# Mutating a nanobody against a DUF3293 protein

## The starting design

The design is a nanobody directed at a DUF3293 domain-containing protein from Gammaproteobacteria.

Target: MSPPPALALSGALLQAFLATRYTALTPFGPVEIRIGKRHPVLERELARCGHDRWVYIGACNPRAQLLDDAHNRRRHLHFGRLLARLGRPGWSGHGLPADAAWPPEPAWLVPGLDAALAHRLALRYGQLAYVCGGRETVAELRCSGLSSP

Starting binder: QVQLVESGGGLVQAGGSLRLSCAASERLSTLAIMGWFRQAPGKEREFVAAIRGYSGSTDYADSVKGRFTISRDNNKNTISLQMNSLKPEDTAVYYCAATSRKYPETSEESFDHWGQGTQVTVSS

Co-folded model of the target and the binder:
């Protein structure tokens, strides 16, 4: 068995990603994504729209350095506009930490976003990781290769 | 750049109390954790207490639990350390420290910003 991608993230930071509830408001209602689980309603509704994959990705707190809410909102909106310009508009949501000591982070659920573009966007916005899934697959954490300073 | 300024140090008898304060030059919301470290002569700097900027949750070193209380005032961008039941072994220079890192450990390496320190001396 290959070592998990988690070797690119610190133990505490990895556990935080794995324990997060990734939420979004979609045209078919709210969704909650958990790493390691299937999401059949999301999968079915995306297939009806012609998509066999999705990515959950944000722009907040680049390289895991906390910014204030106003800064993170500006990054979130900028990213949303970029996604729309690329023809991949997203549905807005929040990553909700399991540890209440940490604030929710705005993020986007993006139908149809391919892995290569997702990786480039993660690098552009300083994101250490993002979540992805597809038809009949579990949601999985994908690392960008960046590290926290 | 974040500047941290400590105050409130001094000389106190064993069993007494002191209150340290630390003023930050930026909003506490951009400082994920603020806290206190101390360094006694001839020893390495050690963690004392920390408070999270968002939740207000706290952590303490075992040696100070039940005697020290960390608190914050978001309006004044300050944190405080109430030190009760002081012992001679609490004698040290106390440093305010802060980090913007998400999910940091409370070790010295995780903290990016440091004050100049304030001396606390506990006499027998």
């Amino acid at each position: 068995m290959s070592p998990p991608p988690a070797l690119a993230l610190s133990g505490a930071l990895l556990q935080a990603f794995l324990a997060t509830r990734y939420t979004a408001l979609t045209p078919f209602g709210p969704v909650e994504i958990r790493i390691g689980k299937r999401h059949p309603v999301l999968e079915r509704e995306l297939a009806r729209c012609g998509h066999d994959r999705w990515v959950y990705i944000g722009a907040c707190n680049p390289r895991a350095q906390l910014l204030d809410d106003a800064h993170n909102r500006r990054r979130h909106l900028h990213f949303g506009r970029l996604l729309a310009r690329l023809g991949r508009p997203g549905w807005s949501g929040h990553g909700l930490p399991a540890d209440a000591a940490w604030p929710p982070e705005p993020a986007w659920l993006v139908p149809g976003l391919d892995a290569a573009l997702a990786h480039r966007l993660a690098l552009r916005y300083g994101q250490l990781a993002y979540v992805c899934g597809g038809r009949e697959t579990v949601a999985e954490l994908r690392c960008s290769g960046l590290s926290s300073p | 750049q974040v500047q941290l300024v400590e105050s409130g140090g001094g000389l106190v008898q064993a069993g007494g109390s002191l209150r340290l304060s630390c003023a930050a030059s930026e909003r506490l919301s951009t400082l994920a954790i603020m806290g206190w470290f101390r360094q006694a002569p001839g020893k390495e700097r050690e963690f004392v207490a920390a408070i999270r900027g968002y939740s207000g949750s706290t952590d303490y070193a075992d040696s100070v639990k039940g005697r020290f209380t960390i608190s914050r005032d978001n309006n004044k961008n300050t944190i405080s350390l109430q030190m009760n039941s002081l012992k001679p072994e609490d004698t040290a220079v106390y440093y305010c420290a802060a980090t913007s890192r998400k999910y940091p450990e409370t070790s010295e390496e995780s903290f990016d910003h440091w004050g100049q320190g304030t001396q606390v001396t506990v006499s027998s």

Every structure and outcome here is computed, with nothing measured in a lab. Numbering is sequential along each chain and follows no antibody scheme.

The binder gathers around a loop residue of the target, Trp102, touching it with Ala32 of CDR1, Tyr54 of CDR2, and Tyr103 and Pro104 of CDR3. Binder Ser100 and Lys102 form backbone hydrogen bonds with target Leu66 and Ala64, respectively. Lys102 also makes a salt bridge to target Glu105, while binder Tyr103 reaches Leu13 and Ala16 on a target helix.

Each mutant is compared with the parent, the best design so far, and only an improvement replaces it.

## R52K and Y54H

Incorporating R52K and Y54H is predicted to leave affinity about the same. In CDR2, Arg52 only grazes target Ala101 and Trp102, whereas lysine rests against both and forms a salt bridge with target Asp99. The smaller His54 keeps tyrosine's contact with target Pro103 but loses Trp102. Gain and loss may cancel.

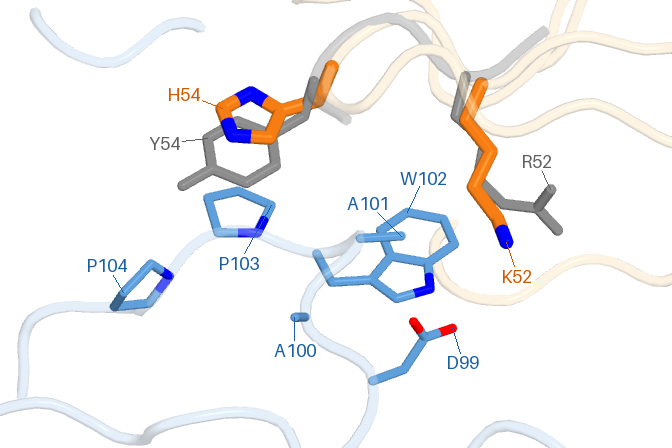
R52K and Y54H near target Asp99, Trp102 and Pro103, with old side chains gray, new ones orange and target residues blue. Each close-up shows one of several predicted models, with close polar atoms joined by dashes; the text follows the consensus of the predictions, so the two can differ.

## Y54H and Y103F

Y54H with Y103F in the binder is expected to lower affinity for the target. Both parent tyrosines touch target Trp102, and the mutant cannot be placed reliably. The smaller ring at 54, the missing hydroxyl at 103, or both could be responsible.

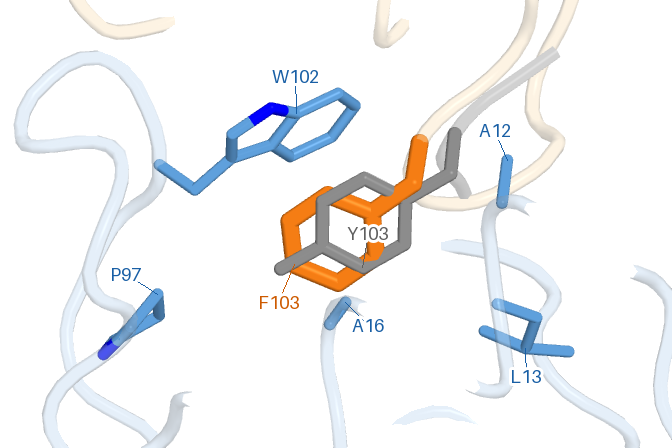
Y103F beside target Leu13, Ala16 and Trp102.

## L31V

Change: L31V. Predicted effect on the binder's hold on the target: tighter. Leu31 in CDR1 has no consistent partner, but valine settles against target Leu66, while binder Ala32 gives up target Leu66 and Trp102. The shorter hydrophobic side chain may let the loop sit more comfortably. This mutant becomes the parent.

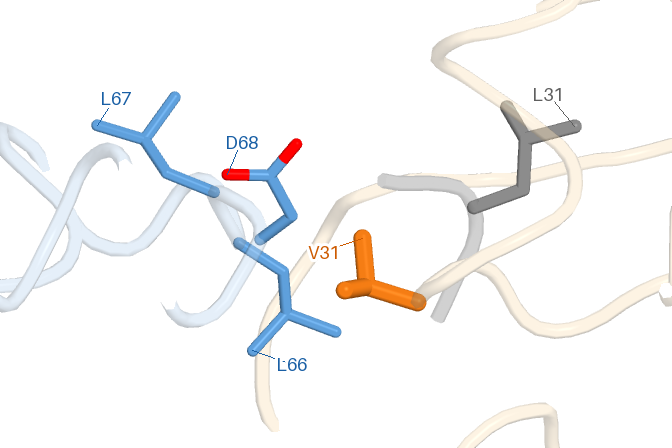
L31V near target Leu66 and Asp68, with the old binder laid onto the new pose.

## V31I and R101F

Incorporating V31I and R101F is predicted to reduce affinity sharply. Isoleucine adds bulk where Val31 meets target Leu66. Phenylalanine removes the charge of CDR3's Arg101, which skims the target loop from Ala64 to Leu66. No dependable pose emerges, and the two effects cannot be separated.

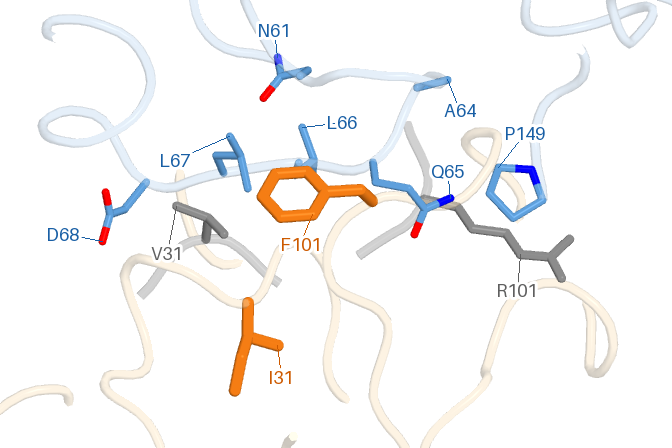
V31I and R101F laid onto the parent's pose, near target Ala64, Gln65 and Leu66.

## K102R

K102R in the binder is expected to lower affinity greatly. Lys102 lies against target Leu13, Asn61, Ala64 and Leu66 and pairs with target Glu105. Arginine keeps the charge, yet the binder's placement becomes uncertain. Its broader tip may fit poorly in this parent's CDR3.

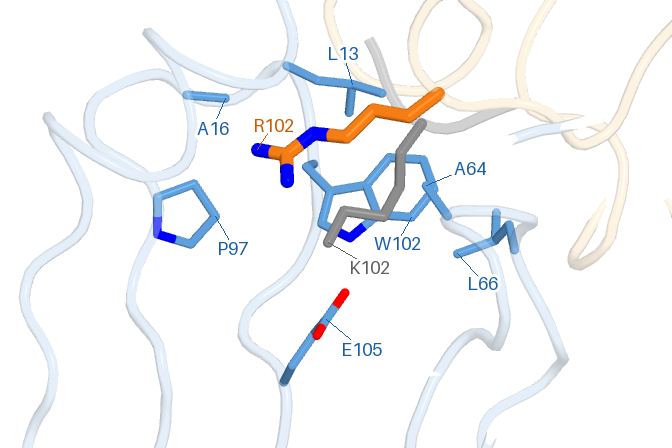
K102R among target Ala64, Leu66 and Glu105.

## R101F and Y103V

Change: R101F and Y103V. Predicted effect on the binder's hold: much looser. Arg101 makes only glancing contacts, but Tyr103 spans target Ala12, Leu13, Ala16 and Trp102. Valine is probably too short to bridge helix and loop, although there is no trustworthy pose and R101F may contribute.

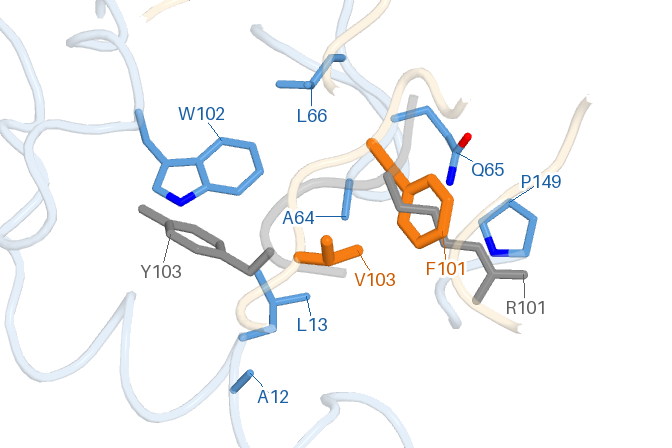
R101F and Y103V laid onto the parent's pose, near target Leu13, Gln65 and Trp102.

## R101Q

Incorporating R101Q is predicted to reduce affinity severely. With neutral glutamine here, the binder finds no clear position. Arg101 merely brushes target Ala64, Gln65, Leu66, Trp102 and Pro149, so its contacts do not explain a loss this large.

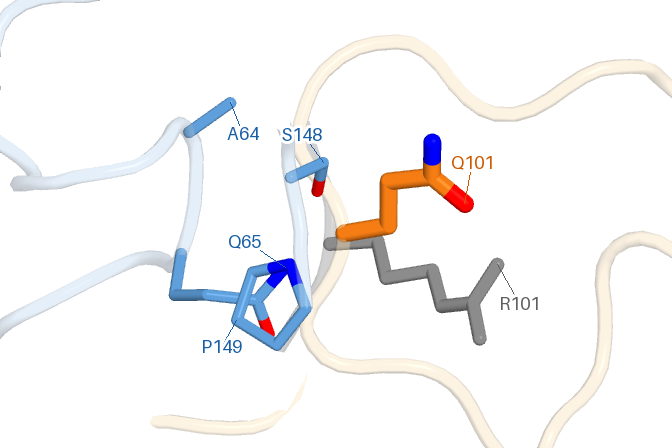
R101Q near target Ala64, Gln65 and Pro149.

## T30L and I33V

T30L with I33V in the binder is expected to lower affinity substantially. In CDR1, Thr30 grazes target Asp68 and Ile33 leans on target Trp102. Leucine would put a greasy group near an acid, and valine would shorten the reach to the tryptophan. Either could hurt, but the mutant's pose is unresolved.

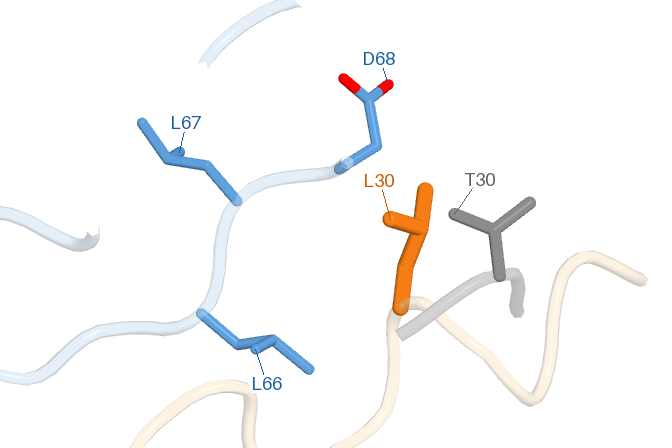
T30L beside target Leu66, Leu67 and Asp68.

## I33T, S100Q, K102R and P104S

Change: I33T, S100Q, K102R and P104S. Predicted effect on the binder's hold: tighter. Gln100 keeps serine's backbone pairing with target Leu66 and adds a hydrogen bond to that residue's backbone. Arg102 preserves lysine's bonds to target Ala64 and Glu105. Thr33 and Ser104 ease away from target Trp102, while binder Tyr103 gains target Pro97 and binder Glu105 gains target Ala12.

K102R, costly alone, is accommodated here, perhaps because removing the proline lets CDR3 adjust. No single mutation can take the credit, and all four pass into the new parent.

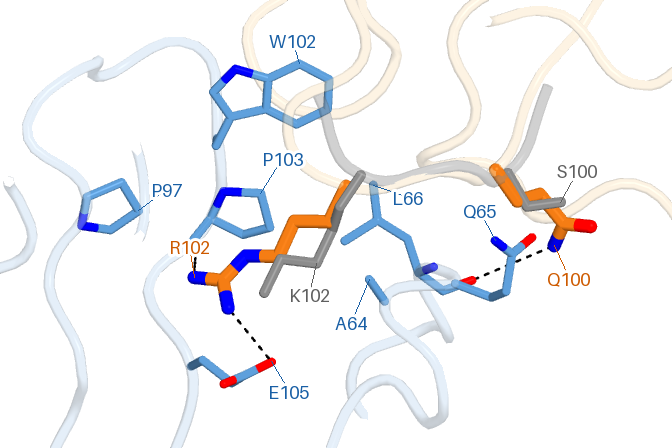
S100Q and K102R near target Ala64, Leu66 and Glu105.

## V31M

Incorporating V31M is predicted to reduce affinity sharply. Methionine scarcely touches target Leu66, where valine sits snugly. Binder Gln100 loses its added hydrogen bond to that leucine, Arg102 trades the leucine for target Trp102, and binder Arg52 loses Trp102. The longer side chain seems to unsettle contacts well beyond its own.

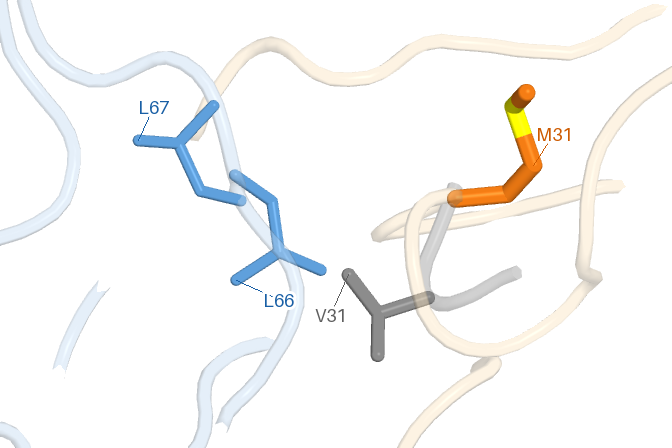
V31M beside target Leu66 and Leu67.

## E105L

E105L in the binder is expected to lower affinity greatly. Glutamate and leucine at this CDR3 position both rest against Ala12 on the target helix, so the contacts leave the result unexplained.

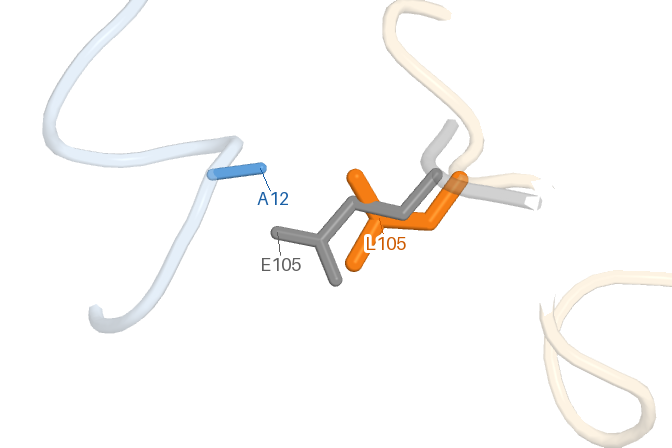
Binder mutation E105L beside target Ala12.

## S29D and S55N

Change: S29D and S55N. Predicted effect on the binder's hold: much looser. Ser29 in CDR1 skims target Leu66 to Asp68, and Ser55 in CDR2 sits against target Ala101. Aspartate might repel Asp68, or asparagine might crowd Ala101. Without a reliable pose, both ideas remain tentative.

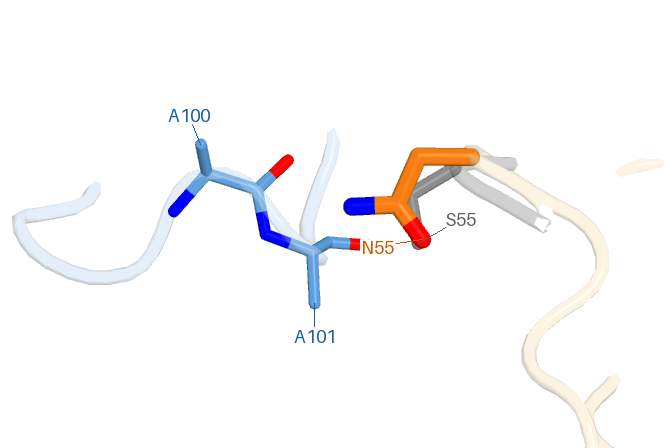
S55N laid onto the parent's pose, beside target Ala100 and Ala101.

## Y54F and R101T

Incorporating Y54F and R101T is predicted to reduce affinity severely. Y54F strips the hydroxyl from the ring lying on target Trp102 and Pro103. In this parent, Arg101 hydrogen-bonds to the backbone of target Pro149, probably beyond threonine's reach. The mutant's placement is uncertain, and either mutation could be the cause.

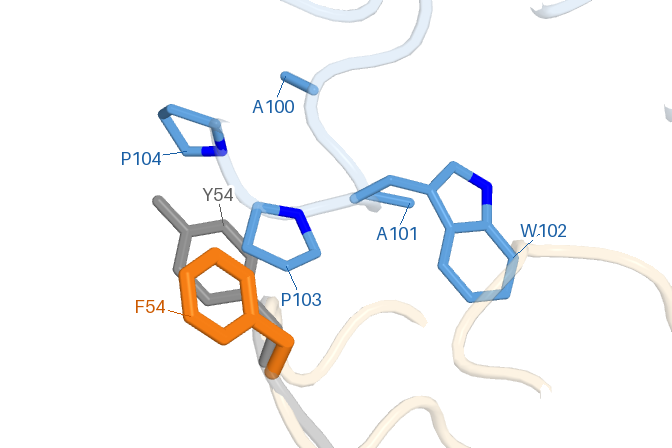
Y54F laid onto the parent's pose, near target Trp102 and Pro103.

## Y103Q

Y103Q in the binder is expected to lower affinity substantially. Tyr103 occupies a hydrophobic patch formed by target Leu13, Ala16, Pro97 and Trp102. Glutamine yields no convincing pose, suggesting that a flexible polar chain cannot replace the ring's broad face.

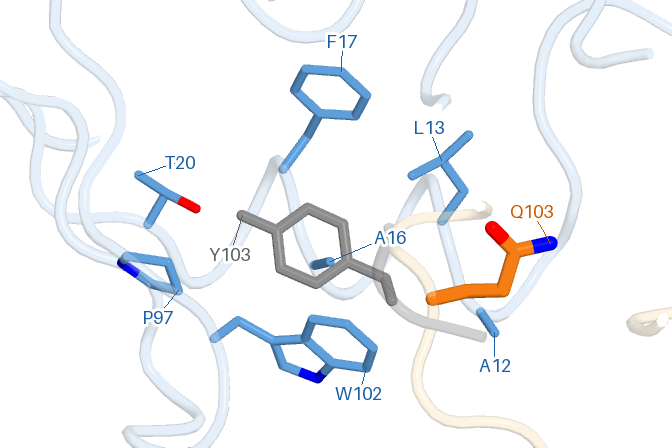
Y103Q among target Leu13, Ala16, Pro97 and Trp102.

## Y54N

Change: Y54N. Predicted effect on the binder's hold: much looser. Tyr54 lies on target Trp102 and Pro103, whose rings are natural partners for an aromatic side chain. Small, polar asparagine probably covers too little of them, and the binder no longer has a well-defined position.

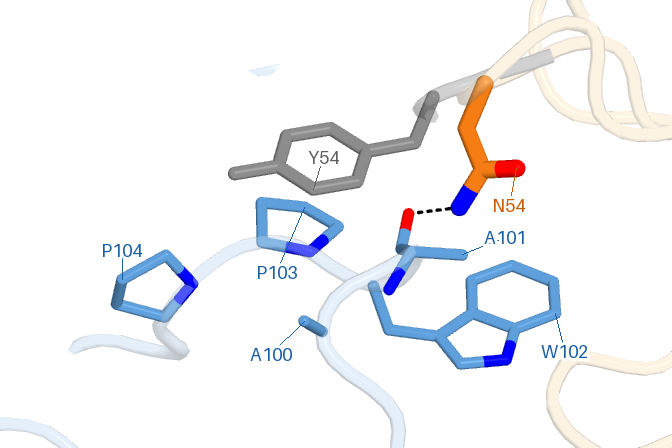
Y54N beside target Trp102, Pro103 and Pro104.

## Y54R and Y103F

Incorporating Y54R and Y103F is predicted to reduce affinity sharply. Arg54 keeps target Pro103 and gains a salt bridge to target Asp69, but loses Trp102. Phe103 retains tyrosine's packing partners. The new charge pair apparently cannot make up for the lost ring at 54, the lost hydroxyl at 103, or both.

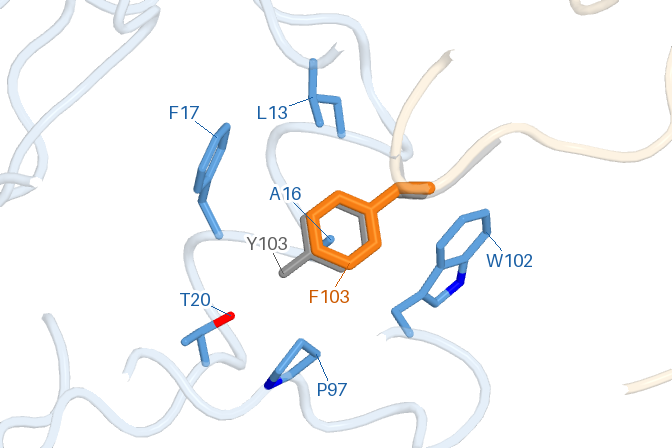
Y103F among target Leu13, Ala16, Pro97 and Trp102.

## S29I and R101Q

S29I with R101Q in the binder is expected to raise affinity for the target. Ile29 drops serine's faint contacts with target Leu66 to Asp68. Gln101 gives up the bond to target Pro149 and only brushes Ala64, Gln65, Trp102 and Ser148. Meanwhile binder Val31 gains target Asp68, possibly through a shift in CDR1.

R101Q alone is costly in an earlier parent, so its effect appears to depend on the surrounding sequence. Both mutations enter the parent.

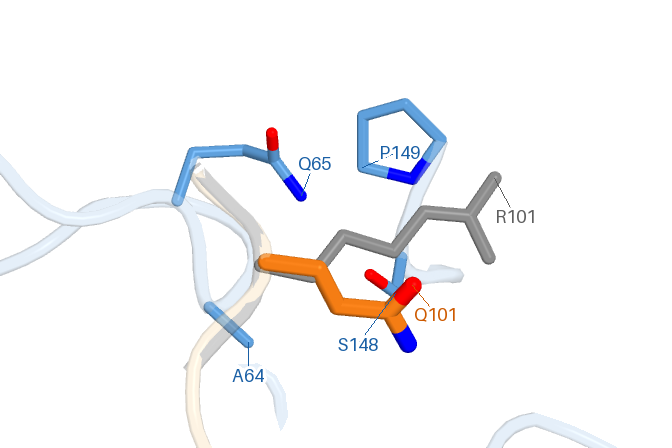
R101Q near target Ala64, Gln65, Ser148 and Pro149.

## Q100F and E105G

Change: Q100F and E105G. Predicted effect on the binder's hold: tighter. Phe100 keeps the backbone pairing with target Leu66 but loses glutamine's extra bond, and Gly105 lets go of target Ala12. The gains lie elsewhere: binder Val31 reaches target Leu67, Tyr54 reaches target Pro104, and Ser55 hydrogen-bonds to the backbone of target Ala101. Together the mutations may let the loops reseat, and both are kept.

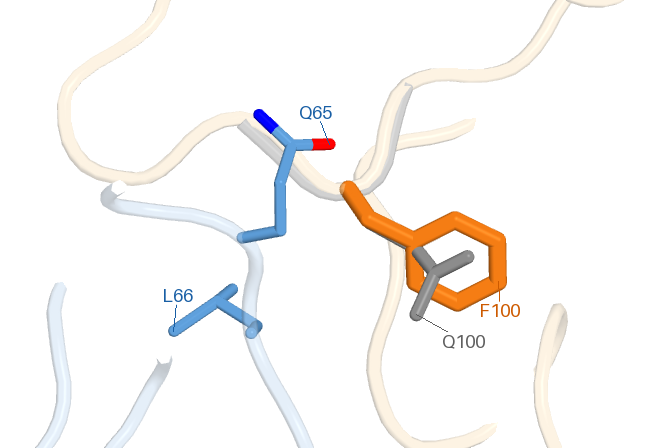
Q100F beside target Gln65 and Leu66.

## The final design

The best design carries S29I, L31V, I33T, S100F, R101Q, K102R, P104S and E105G. Its predicted binding is far better than that of the starting design, and its interface is modelled with confidence.

Final binder: QVQLVESGGGLVQAGGSLRLSCAASERLITVATMGWFRQAPGKEREFVAAIRGYSGSTDYADSVKGRFTISRDNNKNTISLQMNSLKPEDTAVYYCAATFQRYSGTSEESFDHWGQGTQVTVSS

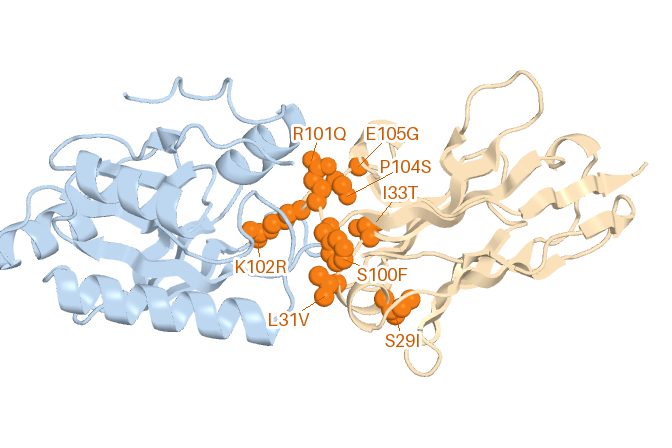
The final complex, with the target pale blue, the binder pale orange and side chains that differ from the start as orange spheres.

## What this target wants

The predictions favor binder tyrosines at 54 and 103, both against target Trp102. Tyr54 also covers target Pro103 and Pro104, and Tyr103 extends to target Leu13, Ala16 and Pro97. Binder Arg52 adds packing on the tryptophan, and Ser55 bonds to target Ala101.

Around target Leu66, they favor a compact valine at binder position 31 and backbone hydrogen bonds from positions 100 and 102. Position 100 keeps its bond as serine, glutamine or phenylalanine. Position 102 offers a positive charge to target Glu105 in every parent, though arginine is favored only alongside other mutations.

The predictions disfavor methionine at binder position 31, leucine at 105, and polar amides in place of either tyrosine. They also caution against trusting a new salt bridge to replace aromatic packing, or assuming that a result at 101 or 102 carries over to a different sequence.